A phenylalanine on one of the strands of the target, a nuclear transport factor 2 family protein from Novosphingobium, lay amid a broad hydrophobic surface edged with arginines. The starting helical minibinder covered that surface mainly with its second and third helices. All structures and shifts in binding described here were computed, and none was measured.

Target sequence: MKGLPMRVSPWFGAVAAVAMATSALAQEDPKALFQSRYDTFRSAMAAQDQAAVSAIMAPGYTMTDIQGEVRDASAVAAMMQRMPGAMGRDAKTTVLEAAVTGDTAAVKQQLSAKATRPGPDGNEMTMEFEVTSNDTWVKNGDAWQLKATVQKEVIVKRDGEVFFKQSN

Starting binder sequence: SFNLKDLQKSKDAIDIAFKLVEEIEKLNKEGKDGEEKKILEKLLLRGVTEILSGENHPDFSSFIKEVLQ

The two are predicted to dock like this:
Amino acid sequence: MKGLPMRVSPWFGAVAAVAMATSALAQEDPKALFQSRYDTFRSAMAAQDQAAVSAIMAPGYTMTDIQGEVRDASAVAAMMQRMPGAMGRDAKTTVLEAAVTGDTAAVKQQLSAKATRPGPDGNEMTMEFEVTSNDTWVKNGDAWQLKATVQKEVIVKRDGEVFFKQSN
Amino acid sequence: SFNLKDLQKSKDAIDIAFKLVEEIEKLNKEGKDGEEKKILEKLLLRGVTEILSGENHPDFSSFIKEVLQ
């Protein structure tokens, strides 16, 4: 019995230690937790994987744009179907702030993309597009799902300088 | 001079955003800070939203109607 309980004990101890470290890491680094969720969401969007996108969105998901227009999950799915796959892959989501309270999280994130085209003088012009949003996540069972996105600021930069800015 | 319907010939939302920035800059250089510039800025916001939502070919007729109302 010593060998069996001792061998199981070290294995259970390792599992408990991993679980505690994972819980402490989630409490101390919620930005990394939600960064991974946004990376998965962006990849699913870029792949036009409707099942994966739907799995990340909570029931009743809404997105409120900077102009106050509200879209639901079906509107997001319709936008995904119109994507030509490749162009949507250039956008990246960066978590700026994340705070977990029980089964709810408030996450500030920035969605950004950069593009370069010939300008009117024949020189290249680089545009940067940035949207900062306040997102709400809810935990359903073991999975975090995106419940709401509210856009707060849109910035357009031309060759590194702010060209246009709109805040709520 | 700038014809909003020419945006319907654009290949994607990024191309639309570039065209809008060029026209807004032209209006800025001419000191024209009126209704025409405000319309173009609303279209730019819509174009940025479509780019970052992943849409490549927005419904341009609907988009123009929304702004001109």

Each design was compared with its parent, the best binder up to that point. All changes were in the binder, and residues given three-letter names belong to the target unless marked as the binder's.

The first design combined aspartate 12 to glutamate, valine 21 to isoleucine, leucine 45 to aspartate and isoleucine 51 to methionine: probably a severe impairment. No reliable complex emerged. Leucine 45 had lain against Ile66, Val154, Phe164 and Gln166, where a carboxylate would be costly to bury, though the other changes may have contributed.

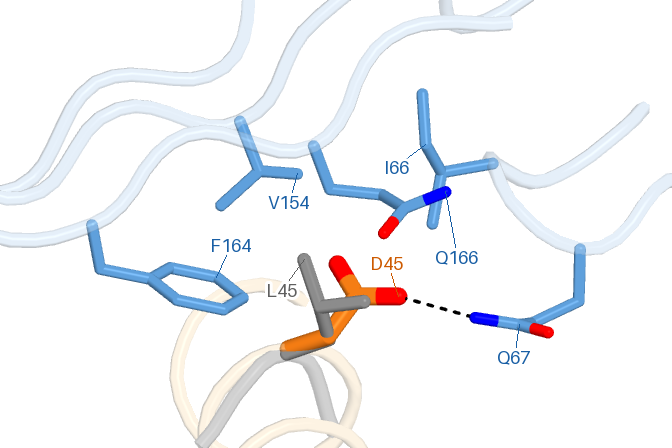
Leucine 45 to aspartate near Ile66, Val154 and Phe164, with the old side chain gray, the new one orange and target residues blue. Only one of the repeated predictions is pictured each time, with dashes for its possible hydrogen bonds; a bond that most other predictions lack is treated as absent in the text.

With isoleucine 14 to valine, glutamate 22 to serine, leucine 45 to tyrosine and arginine 46 to histidine, predicted binding strength was lower than the parent's. The tyrosine kept Phe164 and Gln166 but lost Ile66 and Val154, and the serine only grazed Pro120. The histidine traded a salt bridge with Glu69 for a hydrogen bond to Gln67. A new bridge from binder Glu50 to Arg82 apparently did not compensate.

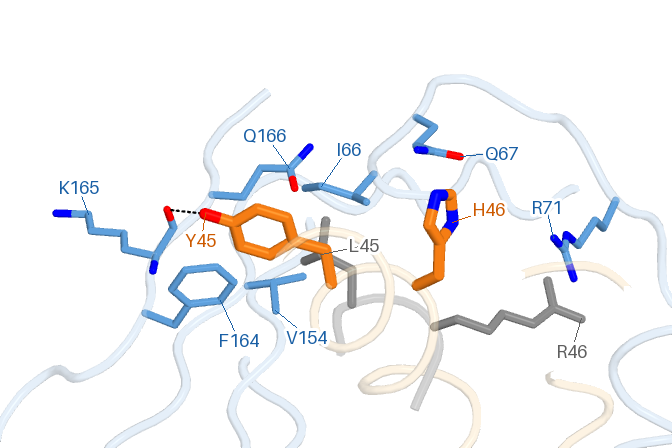
Leucine 45 to tyrosine and arginine 46 to histidine, with Ile66, Gln67, Arg71 and Phe164.

After valine 21 to leucine, arginine 46 to asparagine, glutamate 50 to isoleucine and glutamate 55 to leucine, the complex was expected to form far less readily. The new hydrophobic side chains all found partners, with leucine 55 reaching Tyr61, Met63 and Val76. However, the salt bridges to Glu69 and Arg82 disappeared, and binder Leu44 left Phe164, which may have outweighed the added packing.

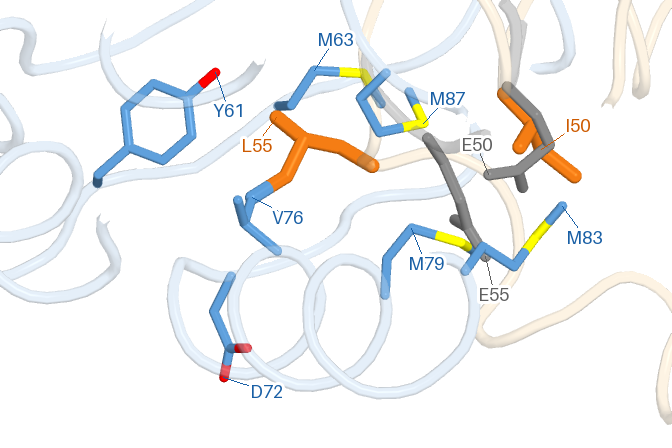
Glutamate 55 to leucine and glutamate 50 to isoleucine near Tyr61, Met63, Val76 and Met79, with the old binder laid onto the new pose.

Carrying phenylalanine 18 to tyrosine, isoleucine 24 to methionine, valine 48 to isoleucine and glycine 54 to isoleucine, the binder was modelled to attach much less firmly. Phenylalanine 18, in the second helix, had rested against Ala115, Thr116, Arg117, Met125 and Met127. The tyrosine stayed there and hydrogen-bonded to the target backbone, but isoleucine 54 found no lasting partner and the Arg82 bridge was lost. Replacing a loop glycine with a branched residue may have strained the binder.

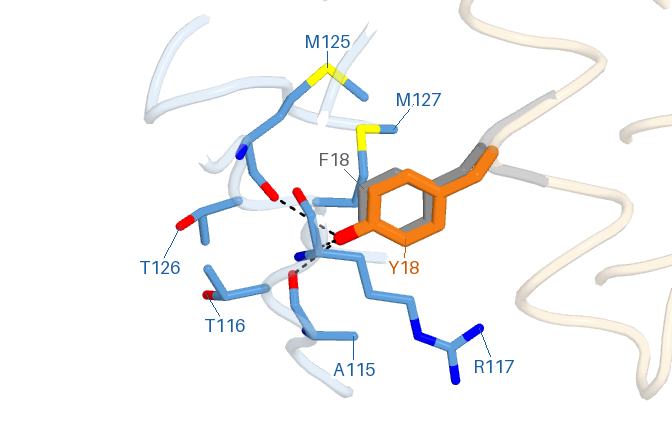
Phenylalanine 18 to tyrosine among Ala115, Arg117, Met125 and Met127.

Leucine 45 to histidine with valine 48 to methionine was predicted to make the binder bind far worse. The pair could not be docked convincingly. Both positions had faced Val154 from the third helix, and valine 48 also met Phe129, so a polar ring and a longer chain plausibly fitted this hydrophobic patch poorly.

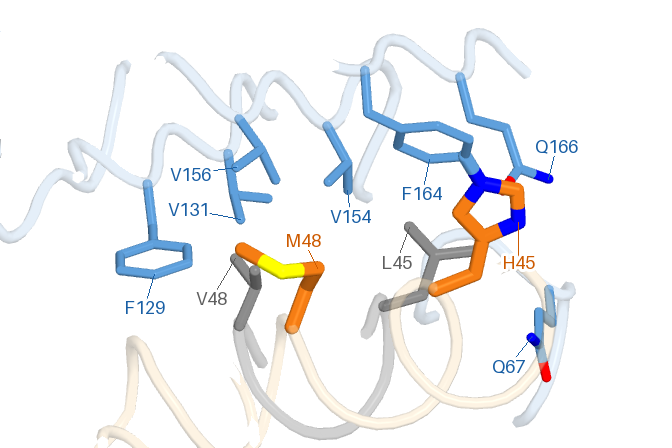
Leucine 45 to histidine and valine 48 to methionine near Phe129, Val154 and Phe164.

Next came isoleucine 14 to arginine, phenylalanine 18 to alanine, glutamate 50 to aspartate and glycine 54 to alanine: a probable large impairment. The binder's placement became uncertain. Alanine removed the ring that had spanned Ala115 to Met127, while arginine put a positive charge where isoleucine had met Met87 and Ala115. Either could have disrupted the second helix's seating.

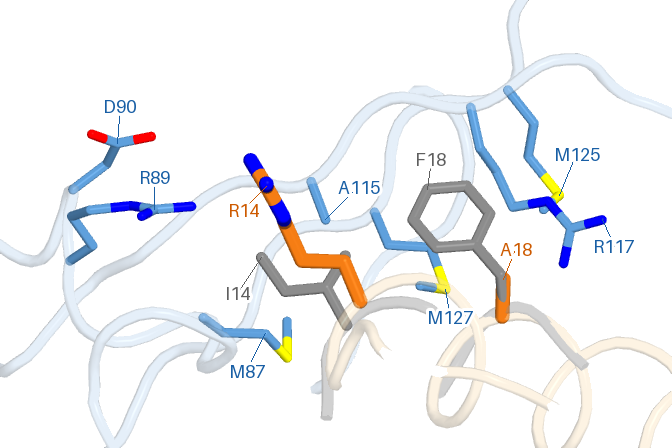
Phenylalanine 18 to alanine and isoleucine 14 to arginine near Met87, Ala115, Arg117 and Met127.

Computed binding for the variant with phenylalanine 18 to leucine and glutamate 50 to asparagine fell below the parent's. Leucine retained Arg117 and Met127 but lost Ala115, Thr116 and Met125. Position 50 made only glancing contact before and after, so the smaller side chain at 18 seemed the likelier cause.

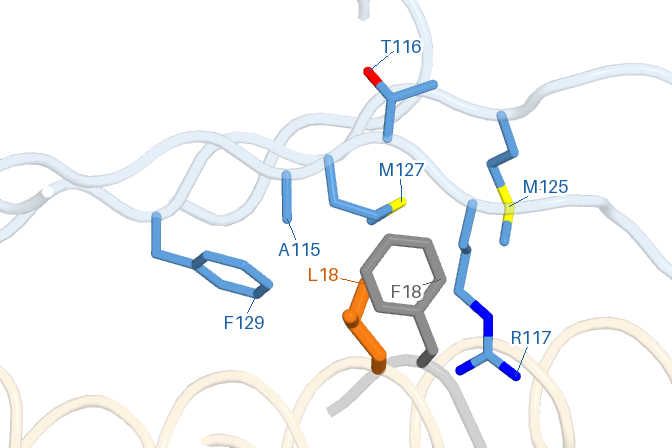
Phenylalanine 18 to leucine, with Ala115, Thr116, Arg117, Met125 and Met127.

Given aspartate 12 to glutamate, phenylalanine 18 to asparagine, glutamate 41 to threonine and leucine 44 to isoleucine, the complex was predicted to form less readily. The binder adopted a different pose, in which asparagine 18 hydrogen-bonded to Arg158 and lay against Phe163. Position 12 lost its bridge to Arg117. The shift was consistent with the original ring having anchored the helix.

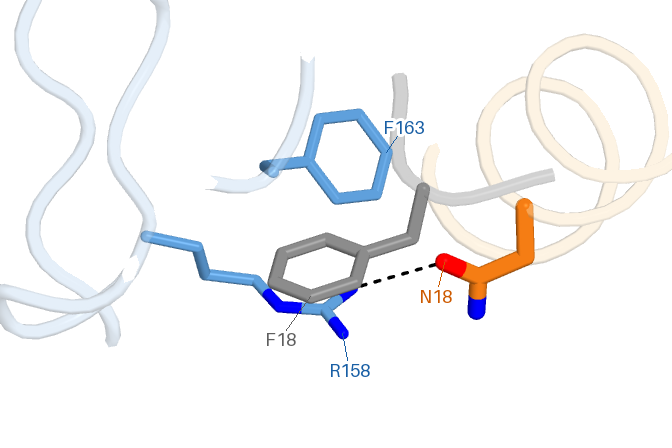
Phenylalanine 18 to asparagine beside Arg158 and Phe163, with the old binder laid onto the new pose.

With glutamate 25 to aspartate alone, the binder was expected to attach more firmly. The shorter side chain preserved the salt bridge to Arg158 and also settled against Phe163, although binder Leu44 lost contact with that ring. A less flexible acid may have held the same charge pair at lower cost. This design became the parent.

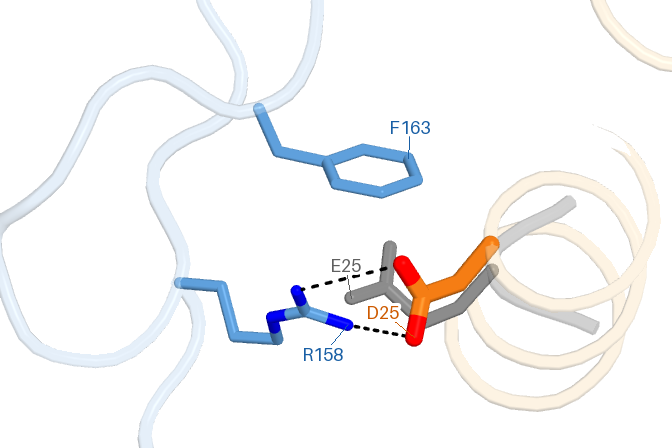
Glutamate 25 to aspartate, with Arg158 and Phe163.

Aspartate 25 to glutamine, leucine 52 to phenylalanine, serine 53 to leucine and asparagine 56 to serine left predicted binding about the same. Glutamine reduced the Arg158 bridge to a hydrogen bond. Phenylalanine kept leucine's contacts with Leu111, Ser112, Ala113, Phe129 and Val131 and added Ala91, while leucine 53 reached Arg71. Gains and losses may have cancelled, and the parent was retained.

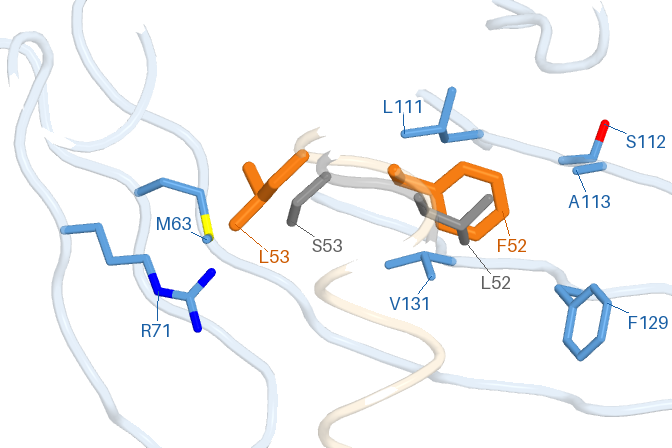
Leucine 52 to phenylalanine and serine 53 to leucine near Arg71, Leu111, Phe129 and Val131.

Glutamate 41 to glutamine was paired with leucine 44 to glutamine: probably a major setback. No dependable binding mode was found. Both original residues had leaned on Phe164, and exchanging leucine for a polar amide seemed the more disruptive change against an aromatic ring.

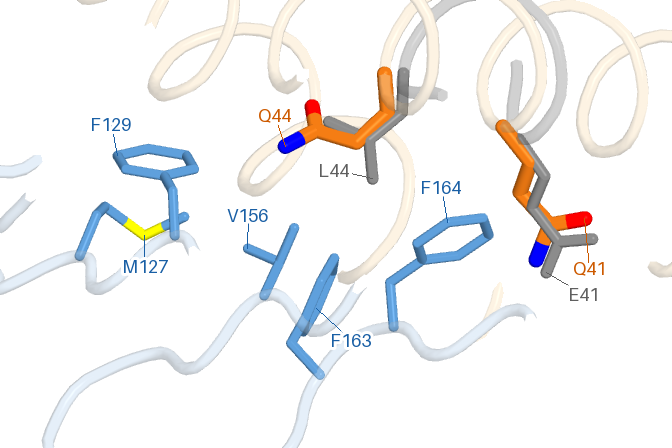
Leucine 44 to glutamine and glutamate 41 to glutamine near Val156, Phe163 and Phe164.

For glutamate 22 to lysine, isoleucine 24 to valine, leucine 44 to isoleucine and valine 48 to proline, predicted binding was far weaker than the parent's. Again the complex could not be placed with confidence. Proline, which lacks a backbone amide hydrogen, may have distorted the third helix where it met Phe129 and Val154. Valine also offered Phe163 less surface than isoleucine had.

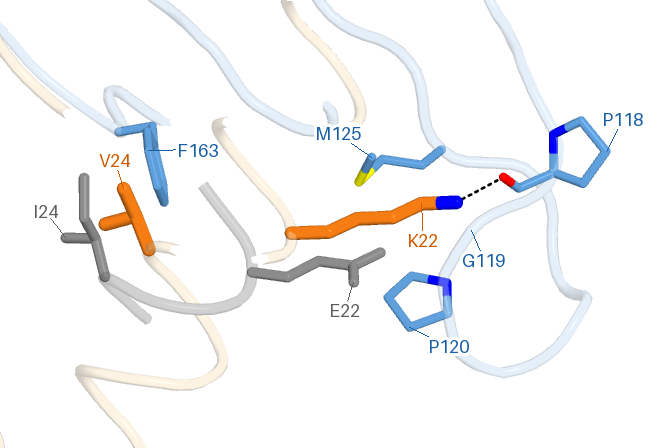
Glutamate 22 to lysine and isoleucine 24 to valine near Pro120, Met125 and Phe163.

Once the binder had glutamate 41 to alanine and glutamate 55 to threonine, its complex was modelled to form less readily. Alanine scarcely reached Phe164. Threonine, in the loop after the third helix, gave up the salt bridge and packing with Arg82 and merely brushed Met79 and Met83. Both replacements were probably too short to do their predecessors' work.

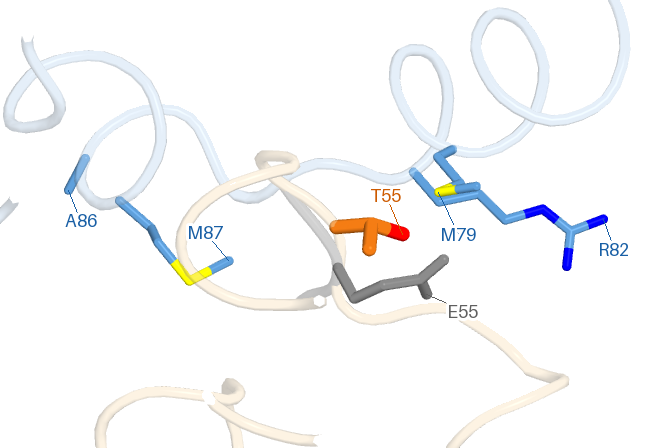
Glutamate 55 to threonine, with Met79, Arg82, Ala86 and Met87.

Bearing aspartate 15 to glutamine, isoleucine 24 to leucine, glutamate 41 to serine and threonine 49 to serine, the binder was predicted to hold less firmly. Positions 24 and 41 kept Phe163 and Phe164, respectively, and binder Arg46 regained its bridge to Glu69. The clearest loss was the salt bridge from position 15 to Arg117, which neutral glutamine could not make.

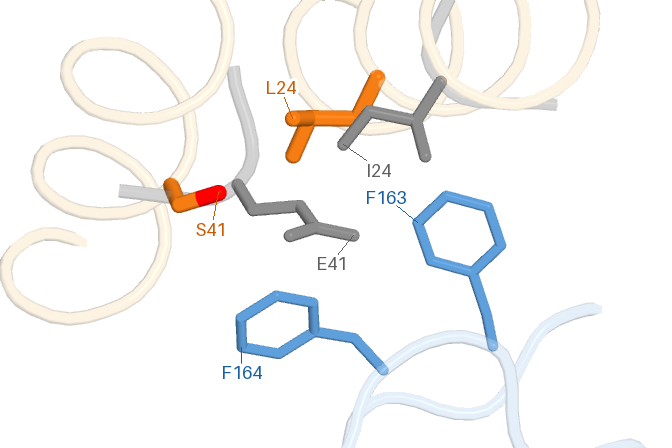
Isoleucine 24 to leucine and glutamate 41 to serine beside Phe163 and Phe164.

Leucine 45 to valine with glutamate 50 to leucine made the binder bind better in the prediction. Valine kept Phe164 but lost leucine's reach to Ile66, Gln67, Val154 and Gln166. Leucine 50 had no lasting target contact, where glutamate had skimmed Arg71. The contacts did not explain the gain. Both changes were carried into the new parent.

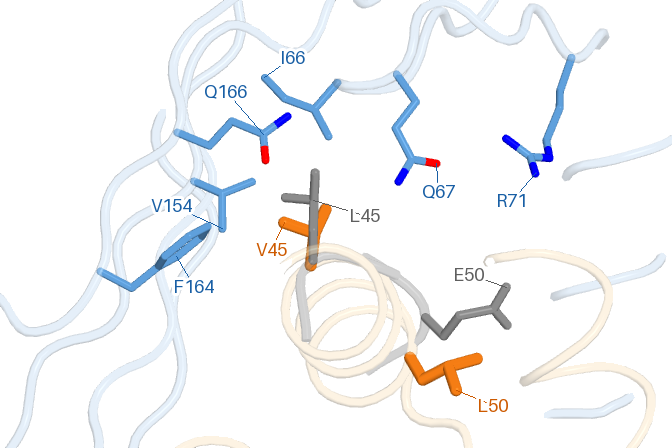
Leucine 45 to valine and glutamate 50 to leucine, with Ile66, Arg71, Val154 and Phe164.

Another design joined isoleucine 14 to threonine, lysine 19 to isoleucine, leucine 52 to phenylalanine and asparagine 56 to serine: a probable impairment. Threonine exchanged Ala115 for Met87 and Arg117, and the phenylalanine added Ala91 and Phe129. Neither position 19 nor 56 held the target steadily, so the contacts offered no clear cause.

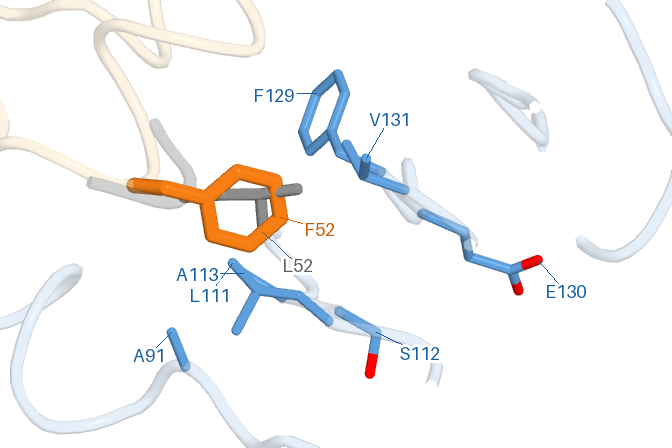
Leucine 52 to phenylalanine among Ala91, Leu111, Ala113, Phe129 and Val131.

With isoleucine 14 to threonine, threonine 49 to leucine, leucine 52 to phenylalanine and serine 53 to arginine, computed binding strength exceeded the parent's. Leucine 49 reached Asp65, Ile66 and Gln67 from a previously unengaged position. Arginine 53, despite lying near the like-charged Arg71, formed a salt bridge with Asp65 and a backbone hydrogen bond with Arg82. Threonine 14 met Met87, and phenylalanine 52 sat as in the preceding design. Since that design shared those two changes, the gain plausibly came from positions 49 and 53, though the two designs also differed at 19 and 56. All four changes were carried forward.

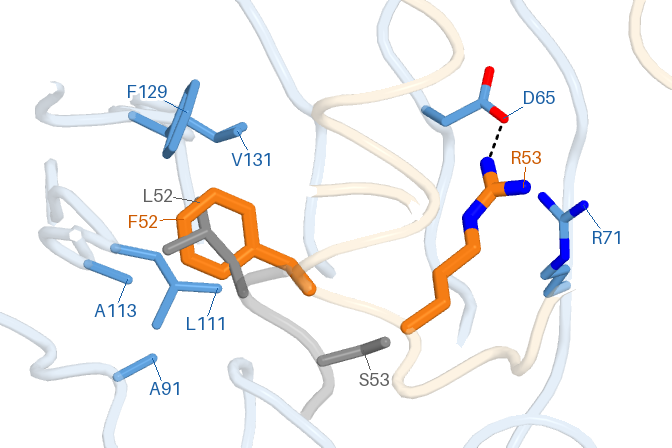
Leucine 52 to phenylalanine and serine 53 to arginine, with Asp65, Arg71, Leu111 and Phe129.

Under aspartate 59 to serine and leucine 68 to lysine, the complex was expected to form about as readily. Neither position engaged the target before or after, which fitted the outcome, although a backbone hydrogen bond between binder Ile51 and Gly88 was lost. The parent stood.

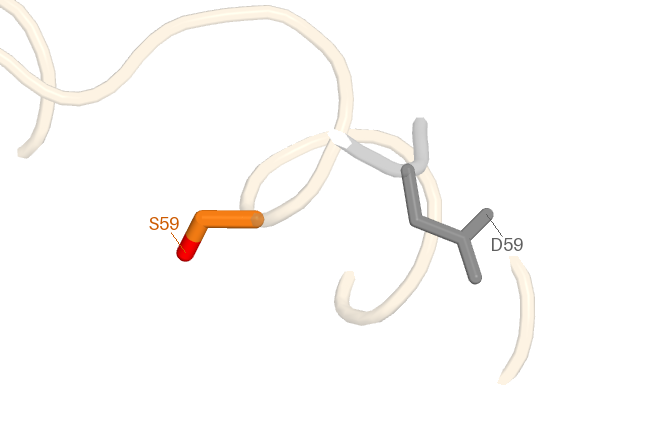
Aspartate 59 to serine, with the old binder laid onto the new pose and no target residue close enough to draw.

The best design overall carried isoleucine 14 to threonine, glutamate 25 to aspartate, leucine 45 to valine, threonine 49 to leucine, glutamate 50 to leucine, leucine 52 to phenylalanine and serine 53 to arginine. It was predicted to bind far better than the starting binder, with a confidently modelled interface.

Final binder sequence: SFNLKDLQKSKDATDIAFKLVEEIDKLNKEGKDGEEKKILEKLLVRGVLLIFRGENHPDFSSFIKEVLQ

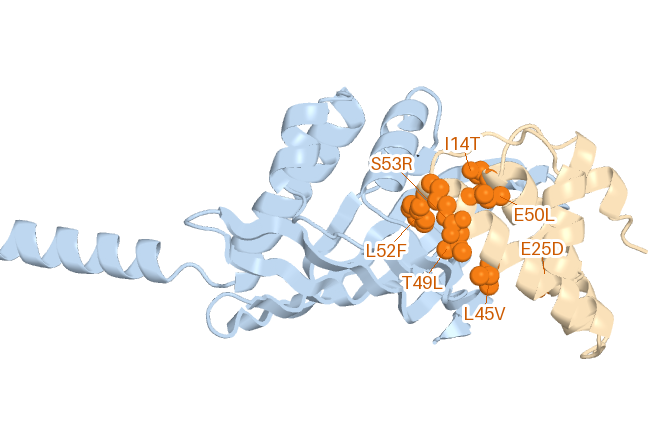
The whole final complex, with the target pale blue, the binder pale orange and side chains that differ from the start as orange spheres.

The predictions favored a hydrophobic face spread across two helices. On the binder, that meant phenylalanine at 18 against Ala115, Met125 and Met127, aliphatic residues at 21 and 24 against Phe163, and others at 44 and 45 against Phe164. Valine 48, isoleucine 51 and phenylalanine 52 gathered around Phe129, and leucine 49 extended the face to Ile66. At the edges, the predictions favored complementary charges on the binder: acids at 15, 25 and 55 for Arg117, Arg158 and Arg82, and arginine at 53 for Asp65. Only aspartate 25 was tested alone, so the other preferences remained inferences from combined changes. What the predictions disfavored were designs that replaced phenylalanine 18, put polar or charged groups at 44 or 45, replaced valine 48 or glycine 54, or removed the acid at 15 or 55.